The target is a bacterial two-component response regulator.

Target sequence: MPHHIVIVEDEPVTQARLQSYFTQEGYTVSVTASGAGLREIMQNQPVDLILLDINLPDENGLMLTRALRERSTVGIILVTGRSDRIDRIVGLEMGADDYVTKPLELRELVVRVKNLLWRIDLARQAQPHTQDNCYRFAGYCLNVSRHTLERDGEPIKLTRAEYEMWWHL

Starting minibinder: DREERRARLRRFFRRFRRWLRRNGAKDLDEDELRRALRRAFPDFHNDWFIDMMVRIILKSDLDDDDLERLLEIFAELFADAQ

Folding the sequences together gives this model.
Amino acid sequence: MPHHIVIVEDEPVTQARLQSYFTQEGYTVSVTASGAGLREIMQNQPVDLILLDINLPDENGLMLTRALRERSTVGIILVTGRSDRIDRIVGLEMGADDYVTKPLELRELVVRVKNLLWRIDLARQAQPHTQDNCYRFAGYCLNVSRHTLERDGEPIKLTRAEYEMWWHL
Amino acid sequence: DREERRARLRRFFRRFRRWLRRNGAKDLDEDELRRALRRAFPDFHNDWFIDMMVRIILKSDLDDDDLERLLEIFAELFADAQ
């Protein structure tokens, strides 16, 4: 089943360009110009990922990001004209999964969307394994008894904080 | 009404920035910073945003321009949260 992407962008040329490009890539695409429109779409359909312009006509996109993250694990990529380091840090703190700046490079954006959707799909597939309590997904093994993460048999070093983040998905 | 809130925030940000420079970011502990931010935003009741500010200030090695930008963002969020 194709993933459902919602594009929240109030500039109509950019909106149409994004809609056309992601539709050609095989996604189901909904578009809206506002936070209210996004909420309406999400009430009526499952949504896998949101491309969210921070500058919306009806509300602050950073506040909307926080509200979305408080109630769901939907993918969120923030789109903005600002490239400042602090804007990126705040966007990620509010719960965005990624942050991209305008002008948009559409091939790069599609790759970021694919990679995020892949991670979301992996998280949905993760399950406990009896004995050793090893969660296996996509070539990774998270061993809760040893506090280790391995990829294809190679250990990946984690701090306690990083381990806790992986465990509480 | 919004312009009055923004003017209050600008005055607070000037005092808060002076306070931070006098105390040095590396010398502040988490509780001191949290108390300073709460004094600055006495009508703001969302502790999560205060905690976010504390995390960013303590963990991100901000210069003066970074701090100005952070405080601008917080003022916008505070205006929206009302």

All structures here are computed, and every verdict on binding comes from a predicted interface score rather than a measurement.

## Candidate 1

How does the starting binder fare with Met52Glu, Leu62Tyr, Leu77Val and Asp80Phe?

It is far inferior by the score, so the start remains the baseline. No reliable pose emerges. Binder Met52 had rested against target Glu93 and Met94, so glutamate there may bring charge repulsion. Valine may also fall short of target Leu62, Met63 and Met94, which Leu77 reaches, and phenylalanine cannot keep Asp80's side-chain hydrogen bonding near target Asn60.

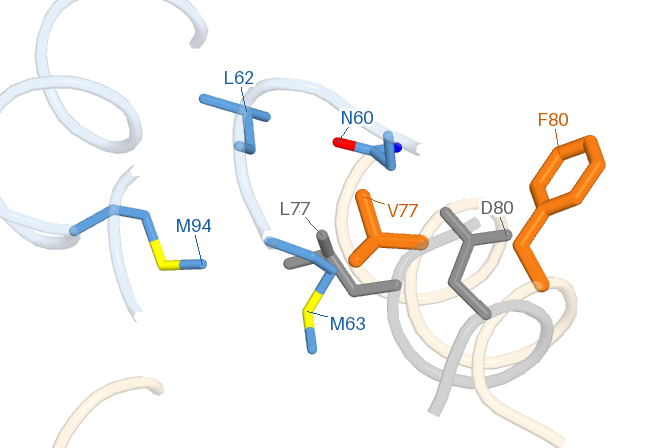
Leu77Val and Asp80Phe are overlaid on the baseline pose near target Asn60, Leu62, Met63 and Met94, with old side chains gray, new ones orange and target residues blue. Dashes in these pictures mark polar contacts in a single prediction; the text goes by what most predictions agree on, which may be fewer bonds.

## Candidate 2

What do Trp48Phe and Ser60Tyr, both in binder helix 3, do?

The score is about level, and the baseline stays. Phe48 keeps tryptophan's contacts with target Arg66 and Met94 but loses Glu93. Tyr60 trades a backbone hydrogen bond to target Arg85 for packing against Ile89, while binder Met52 gains target Val90. These changes may cancel out.

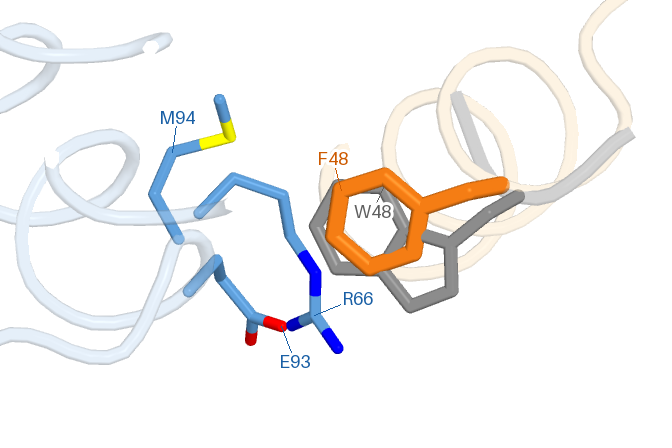
Trp48Phe is shown with target Arg66, Glu93 and Met94.

## Candidate 3

What follows from Phe49Ser, Met52Ile, Arg55Asp and Asp66Arg?

By the score this candidate is far inferior, and it is dropped. Its placement on the target is uncertain. Two charge reversals remove the binder's salt bridges, Arg55 to target Glu93 and Asp66 to target Arg85, and probably set like charges face to face. Serine also removes the ring that covered target Met63 and Met94.

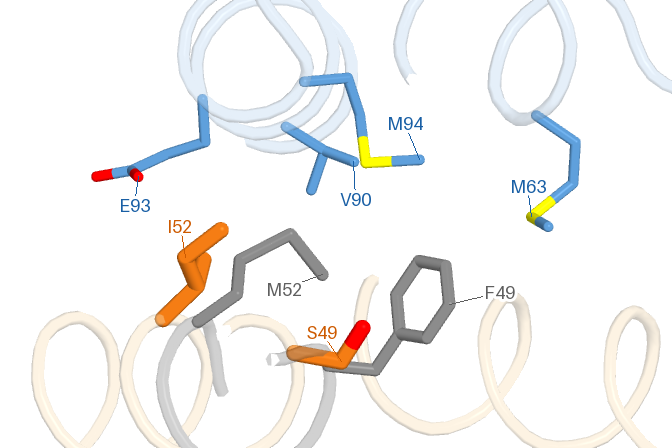
Met52Ile and Phe49Ser are overlaid on the baseline pose beside target Met63, Val90, Glu93 and Met94.

## Candidate 4

How do Arg21Lys, His45Asp, Trp48Phe and Asp80Ala compare with the baseline?

They are superior by the score, and all four enter the new baseline. Phe48 again lies against target Arg66 and Met94, and binder Met52 picks up target Val90. Ala80, in helix 4, still touches target Asn60 without the hydrogen bond, so that bond appears dispensable. Binder positions 21 and 45 make no lasting target contact, and the gain cannot be assigned to one substitution.

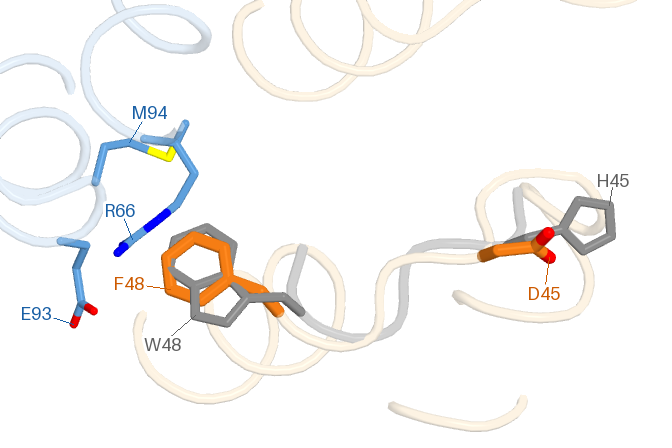
Trp48Phe and His45Asp are shown with target Arg66, Glu93 and Met94.

## Candidate 5

What happens with Phe49Leu, Asp66Glu, Arg69Tyr and Leu77Gln?

The result is inferior by the score, leaving candidate 4 as the baseline. Glu66 preserves the salt bridge to target Arg85. Tyr69 escapes the like charge of target Arg82 but exchanges a salt bridge with Asp87 for a hydrogen bond. Leu49 loses target Met63.

Polar Gln77 abandons the hydrophobic patch for a backbone hydrogen bond to target Asn60. Binder Phe78 moves onto target Leu62, Met63 and Val90, while binder Met52 and Ile73 both lose Val90. This rearranged packing may be a poorer fit.

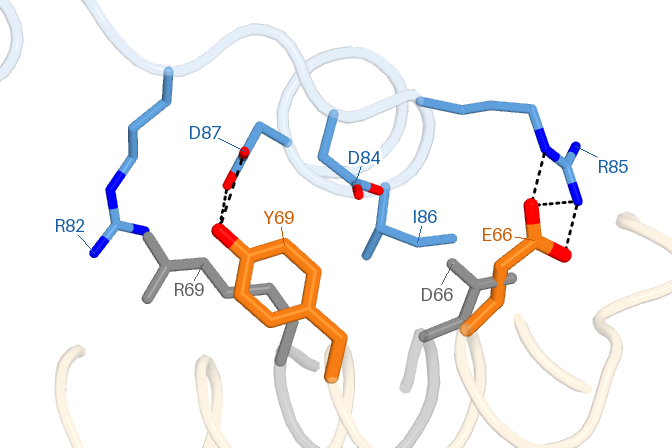
Arg69Tyr and Asp66Glu are shown with target Arg82, Asp84, Arg85, Ile86 and Asp87.

## Candidate 6

Where do Phe49Trp, Met52Tyr, Glu76Thr and Leu77Trp leave the design?

They leave it far inferior by the score, and none is kept. The prediction finds no convincing pose. Binder Phe49, Met52 and Leu77 all met target Met94, so enlarging all three may overcrowd that surface. Binder Glu76 only grazed target Asn60.

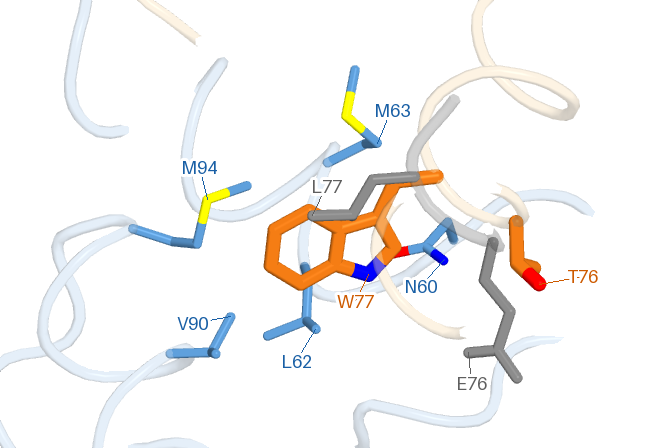
Leu77Trp and Glu76Thr are overlaid on the baseline pose near target Asn60, Leu62, Met63, Val90 and Met94.

## Candidate 7

What is the effect of Asn46His, Leu70Phe, Leu77Phe and Ala80Ser?

This set is also far inferior by the score and is discarded. No dependable pose is available to inspect. Binder Leu70 had fitted against target Ile86, and Leu77 against target Leu62, Met63 and Met94. Rigid rings may not suit the spaces these leucines fill, though the other two substitutions could contribute.

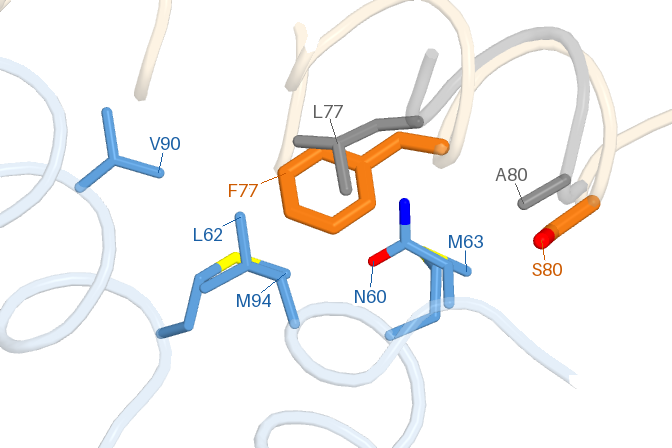
Leu77Phe and Ala80Ser are overlaid on the baseline pose near target Asn60, Leu62, Met63, Val90 and Met94.

## Candidate 8

How does the pair Phe48Tyr and Asp66Phe perform?

The score rates it far inferior, so the baseline holds. The binder has no well-defined placement. Phenylalanine at binder position 66 cannot form aspartate's salt bridge to target Arg85, a plausible cost. Tyr48 also adds a hydroxyl to the ring that sat against target Arg66 and Met94, and the two effects cannot be separated.

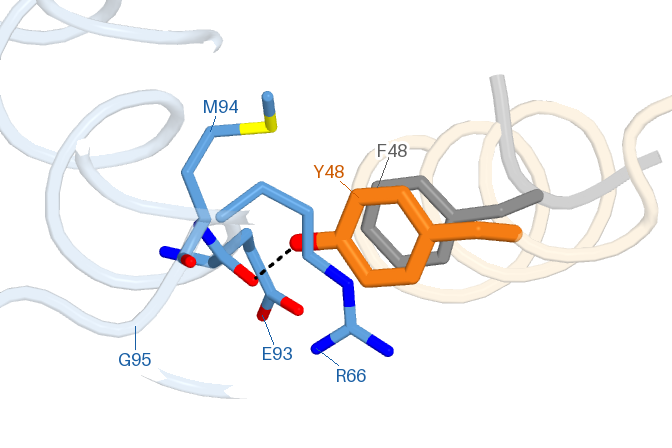
Phe48Tyr is shown with target Arg66, Glu93, Met94 and Gly95.

## Candidate 9

What comes of Arg6Leu, Asp66Glu and Phe74Tyr?

The candidate is far inferior by the score and is set aside. The contacts do not explain this. Glu66 retains both target Arg85 and Ile86, binder Leu62 gains Ile86, and binder positions 6 and 74 have no stable target contact before or after.

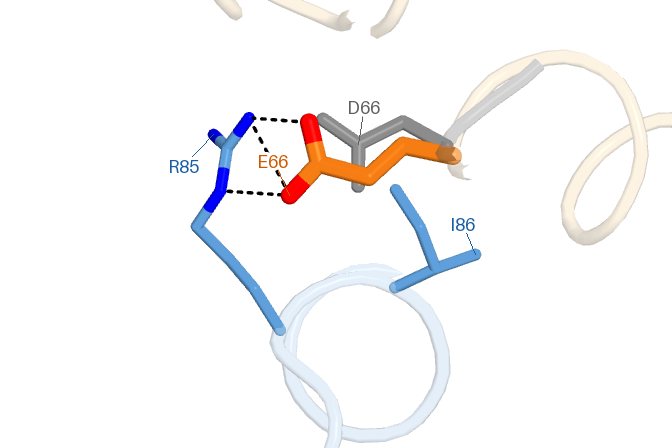
Asp66Glu is shown with target Arg85 and Ile86.

## Candidate 10

How do Phe41Val, Ser60Tyr and Asp66Glu fare together?

This combination is superior by the score and becomes the baseline. Tyr60 replaces the backbone hydrogen bond to target Arg85 with packing on Ile89, and binder Leu62 reaches target Ile86. Glu66 keeps the Arg85 salt bridge but slips off Ile86, while Val41, in a loop, makes no regular target contact.

The added hydrophobic contacts may help, although binder Phe48 loses target Met94 and Met52 loses Val90. Tyr60 and Glu66 have each appeared without a gain, so neither earns the credit alone.

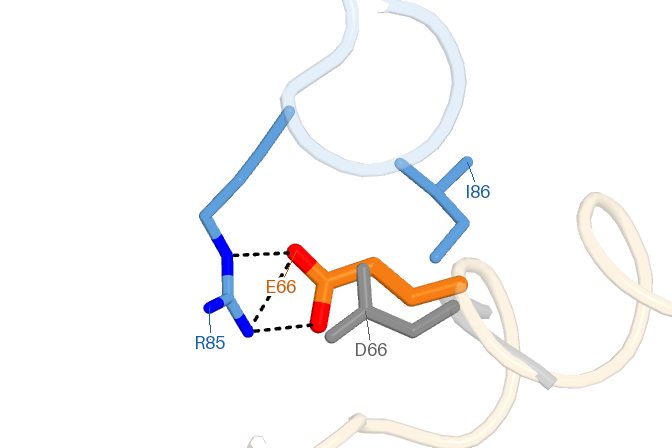
Asp66Glu is shown beside target Arg85 and Ile86.

## Candidate 11

What do Phe48Ile and Glu76Met bring?

They prove inferior by the score, and candidate 10 stays the baseline. Ile48 loses the ring's contact with target Arg66 and merely brushes target Glu70. A flat aromatic face probably suits arginine better than a short, branched side chain does. Met76 loses a faint contact with target Asn60, while binder Phe74 gains target Met94.

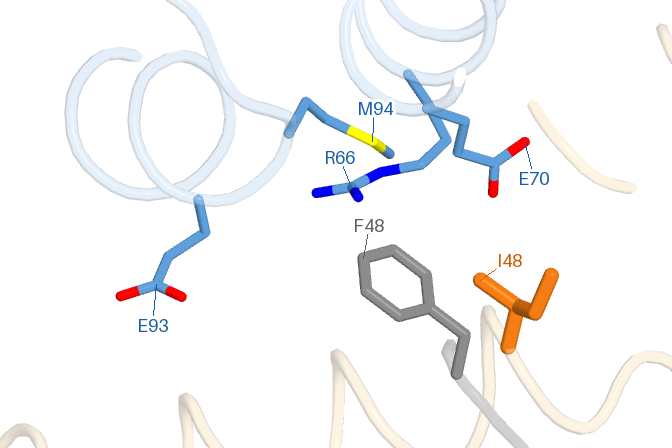
Phe48Ile is shown with target Arg66, Glu70, Glu93 and Met94.

## Candidate 12

What results from Met52Ser and Ala79Val?

By the score the pair is superior, and both pass into the baseline. Ser52 only skims target Glu93 and Met94, where methionine had packed, yet binder Phe48 and Phe74 now both reach Met94. The smaller side chain may let those rings settle closer. Val79 has no steady target contact, but its contribution cannot be excluded.

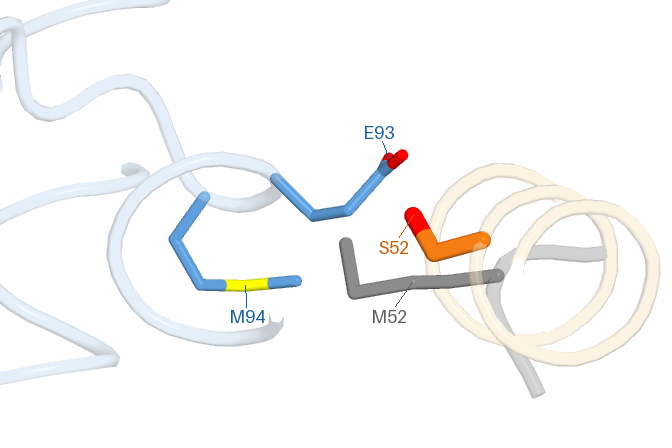
Met52Ser is shown with target Glu93 and Met94.

## Candidate 13

How does the design respond to Asp27Asn and Asp63Ser?

Its score is essentially unchanged, so candidate 12 remains the baseline. Both binder positions lie in loops and lack consistent target contact before and after, which may be why losing two negative charges matters so little.

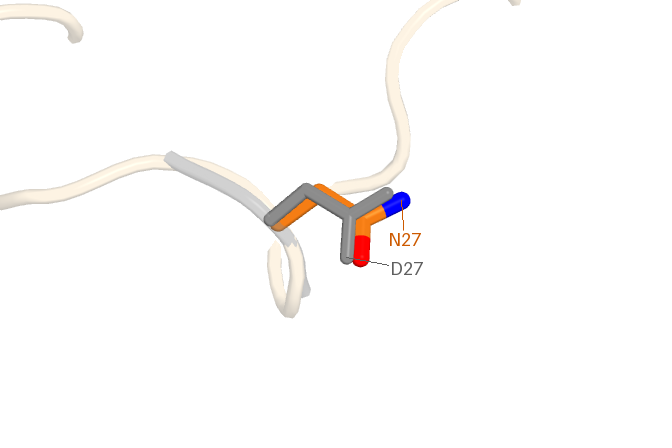
Asp27Asn is shown, with no target residue near enough to draw.

## Candidate 14

What happens with Phe48Leu, Arg55Leu, Leu70Arg and Leu77Met?

The outcome is far inferior by the score, and the baseline is retained. No trustworthy pose is predicted. The binder gives up its ring against target Arg66 and its salt bridge to Glu93. It also puts a charge where Leu70 met hydrophobic target Ile86, and replaces the leucine against target Leu62 and Met63. Any of these could contribute.

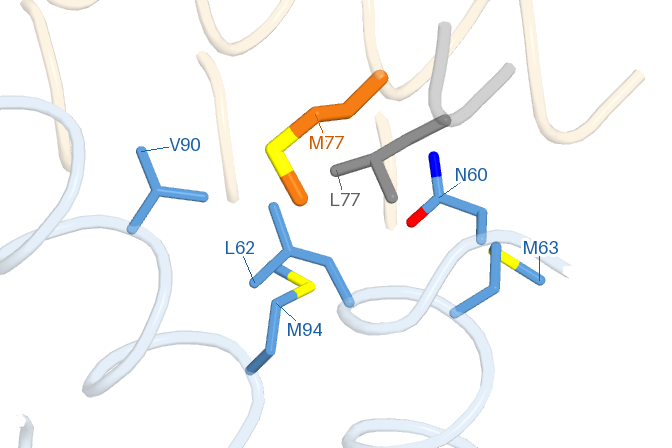
Leu77Met is overlaid on the baseline pose near target Asn60, Leu62, Met63, Val90 and Met94.

## Candidate 15

How do Asp29Ser, Phe49Leu and Asp63Ser compare?

They are about even by the score and are not carried forward. Leu49 keeps target Met94 but loses Met63, and binder Glu66 loses its packing on target Ile86. The two loop serines have no sustained target contact. A smaller hydrophobic residue thus seems tolerable at binder position 49.

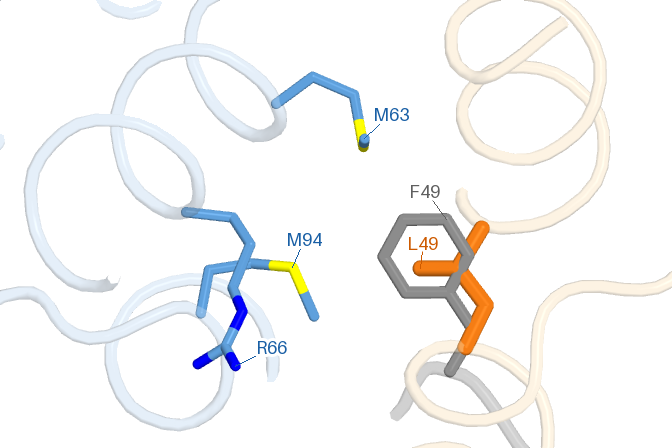
Phe49Leu is shown with target Met63, Arg66 and Met94.

## What the predictions favor

The best design overall is candidate 12, far superior to the start by the score and with a confidently predicted interface. It carries Arg21Lys, Phe41Val, His45Asp, Trp48Phe, Met52Ser, Ser60Tyr, Asp66Glu, Ala79Val and Asp80Ala.

Final sequence: DREERRARLRRFFRRFRRWLKRNGAKDLDEDELRRALRRAVPDFDNDFFIDSMVRIILKYDLDDDELERLLEIFAELFVAAQ

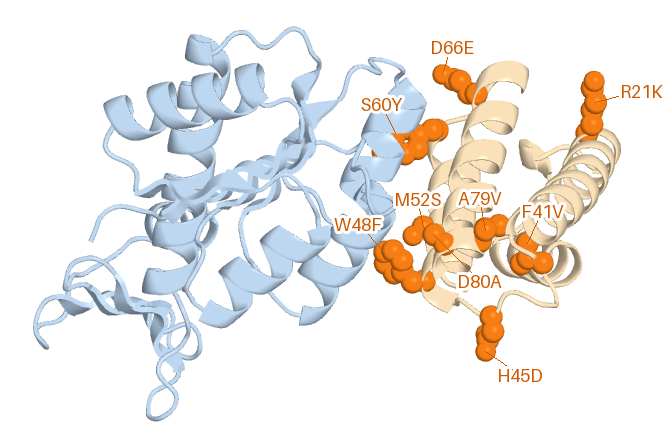
The final complex shows the target in pale blue, the binder in pale orange and side chains that differ from the start as orange spheres.

The predictions favor hydrophobic coverage of the target's helical surface. From binder helix 3, aromatic Phe48 meets target Arg66 and Met94, Phe49 covers Met63 and Met94, and Ile56 and Tyr60 meet Ile89. Small serine is accommodated at binder position 52. From helix 4, Leu70 meets target Ile86, Ile73 and Phe74 meet Val90, Leu77 covers Leu62 and Met63, and Ala80 and Ala81 touch Met63.

They also favor complementary charges: binder Arg55 with target Glu93, an acidic residue at binder position 66 with target Arg85, and binder Arg69 with target Asp87.

The modelled results argue against removing these salt bridges, replacing binder Leu70 or Leu77, putting an aliphatic residue at position 48, or enlarging several residues around target Met94 together. Because substitutions always come in groups, these cautions are inferences rather than isolated effects.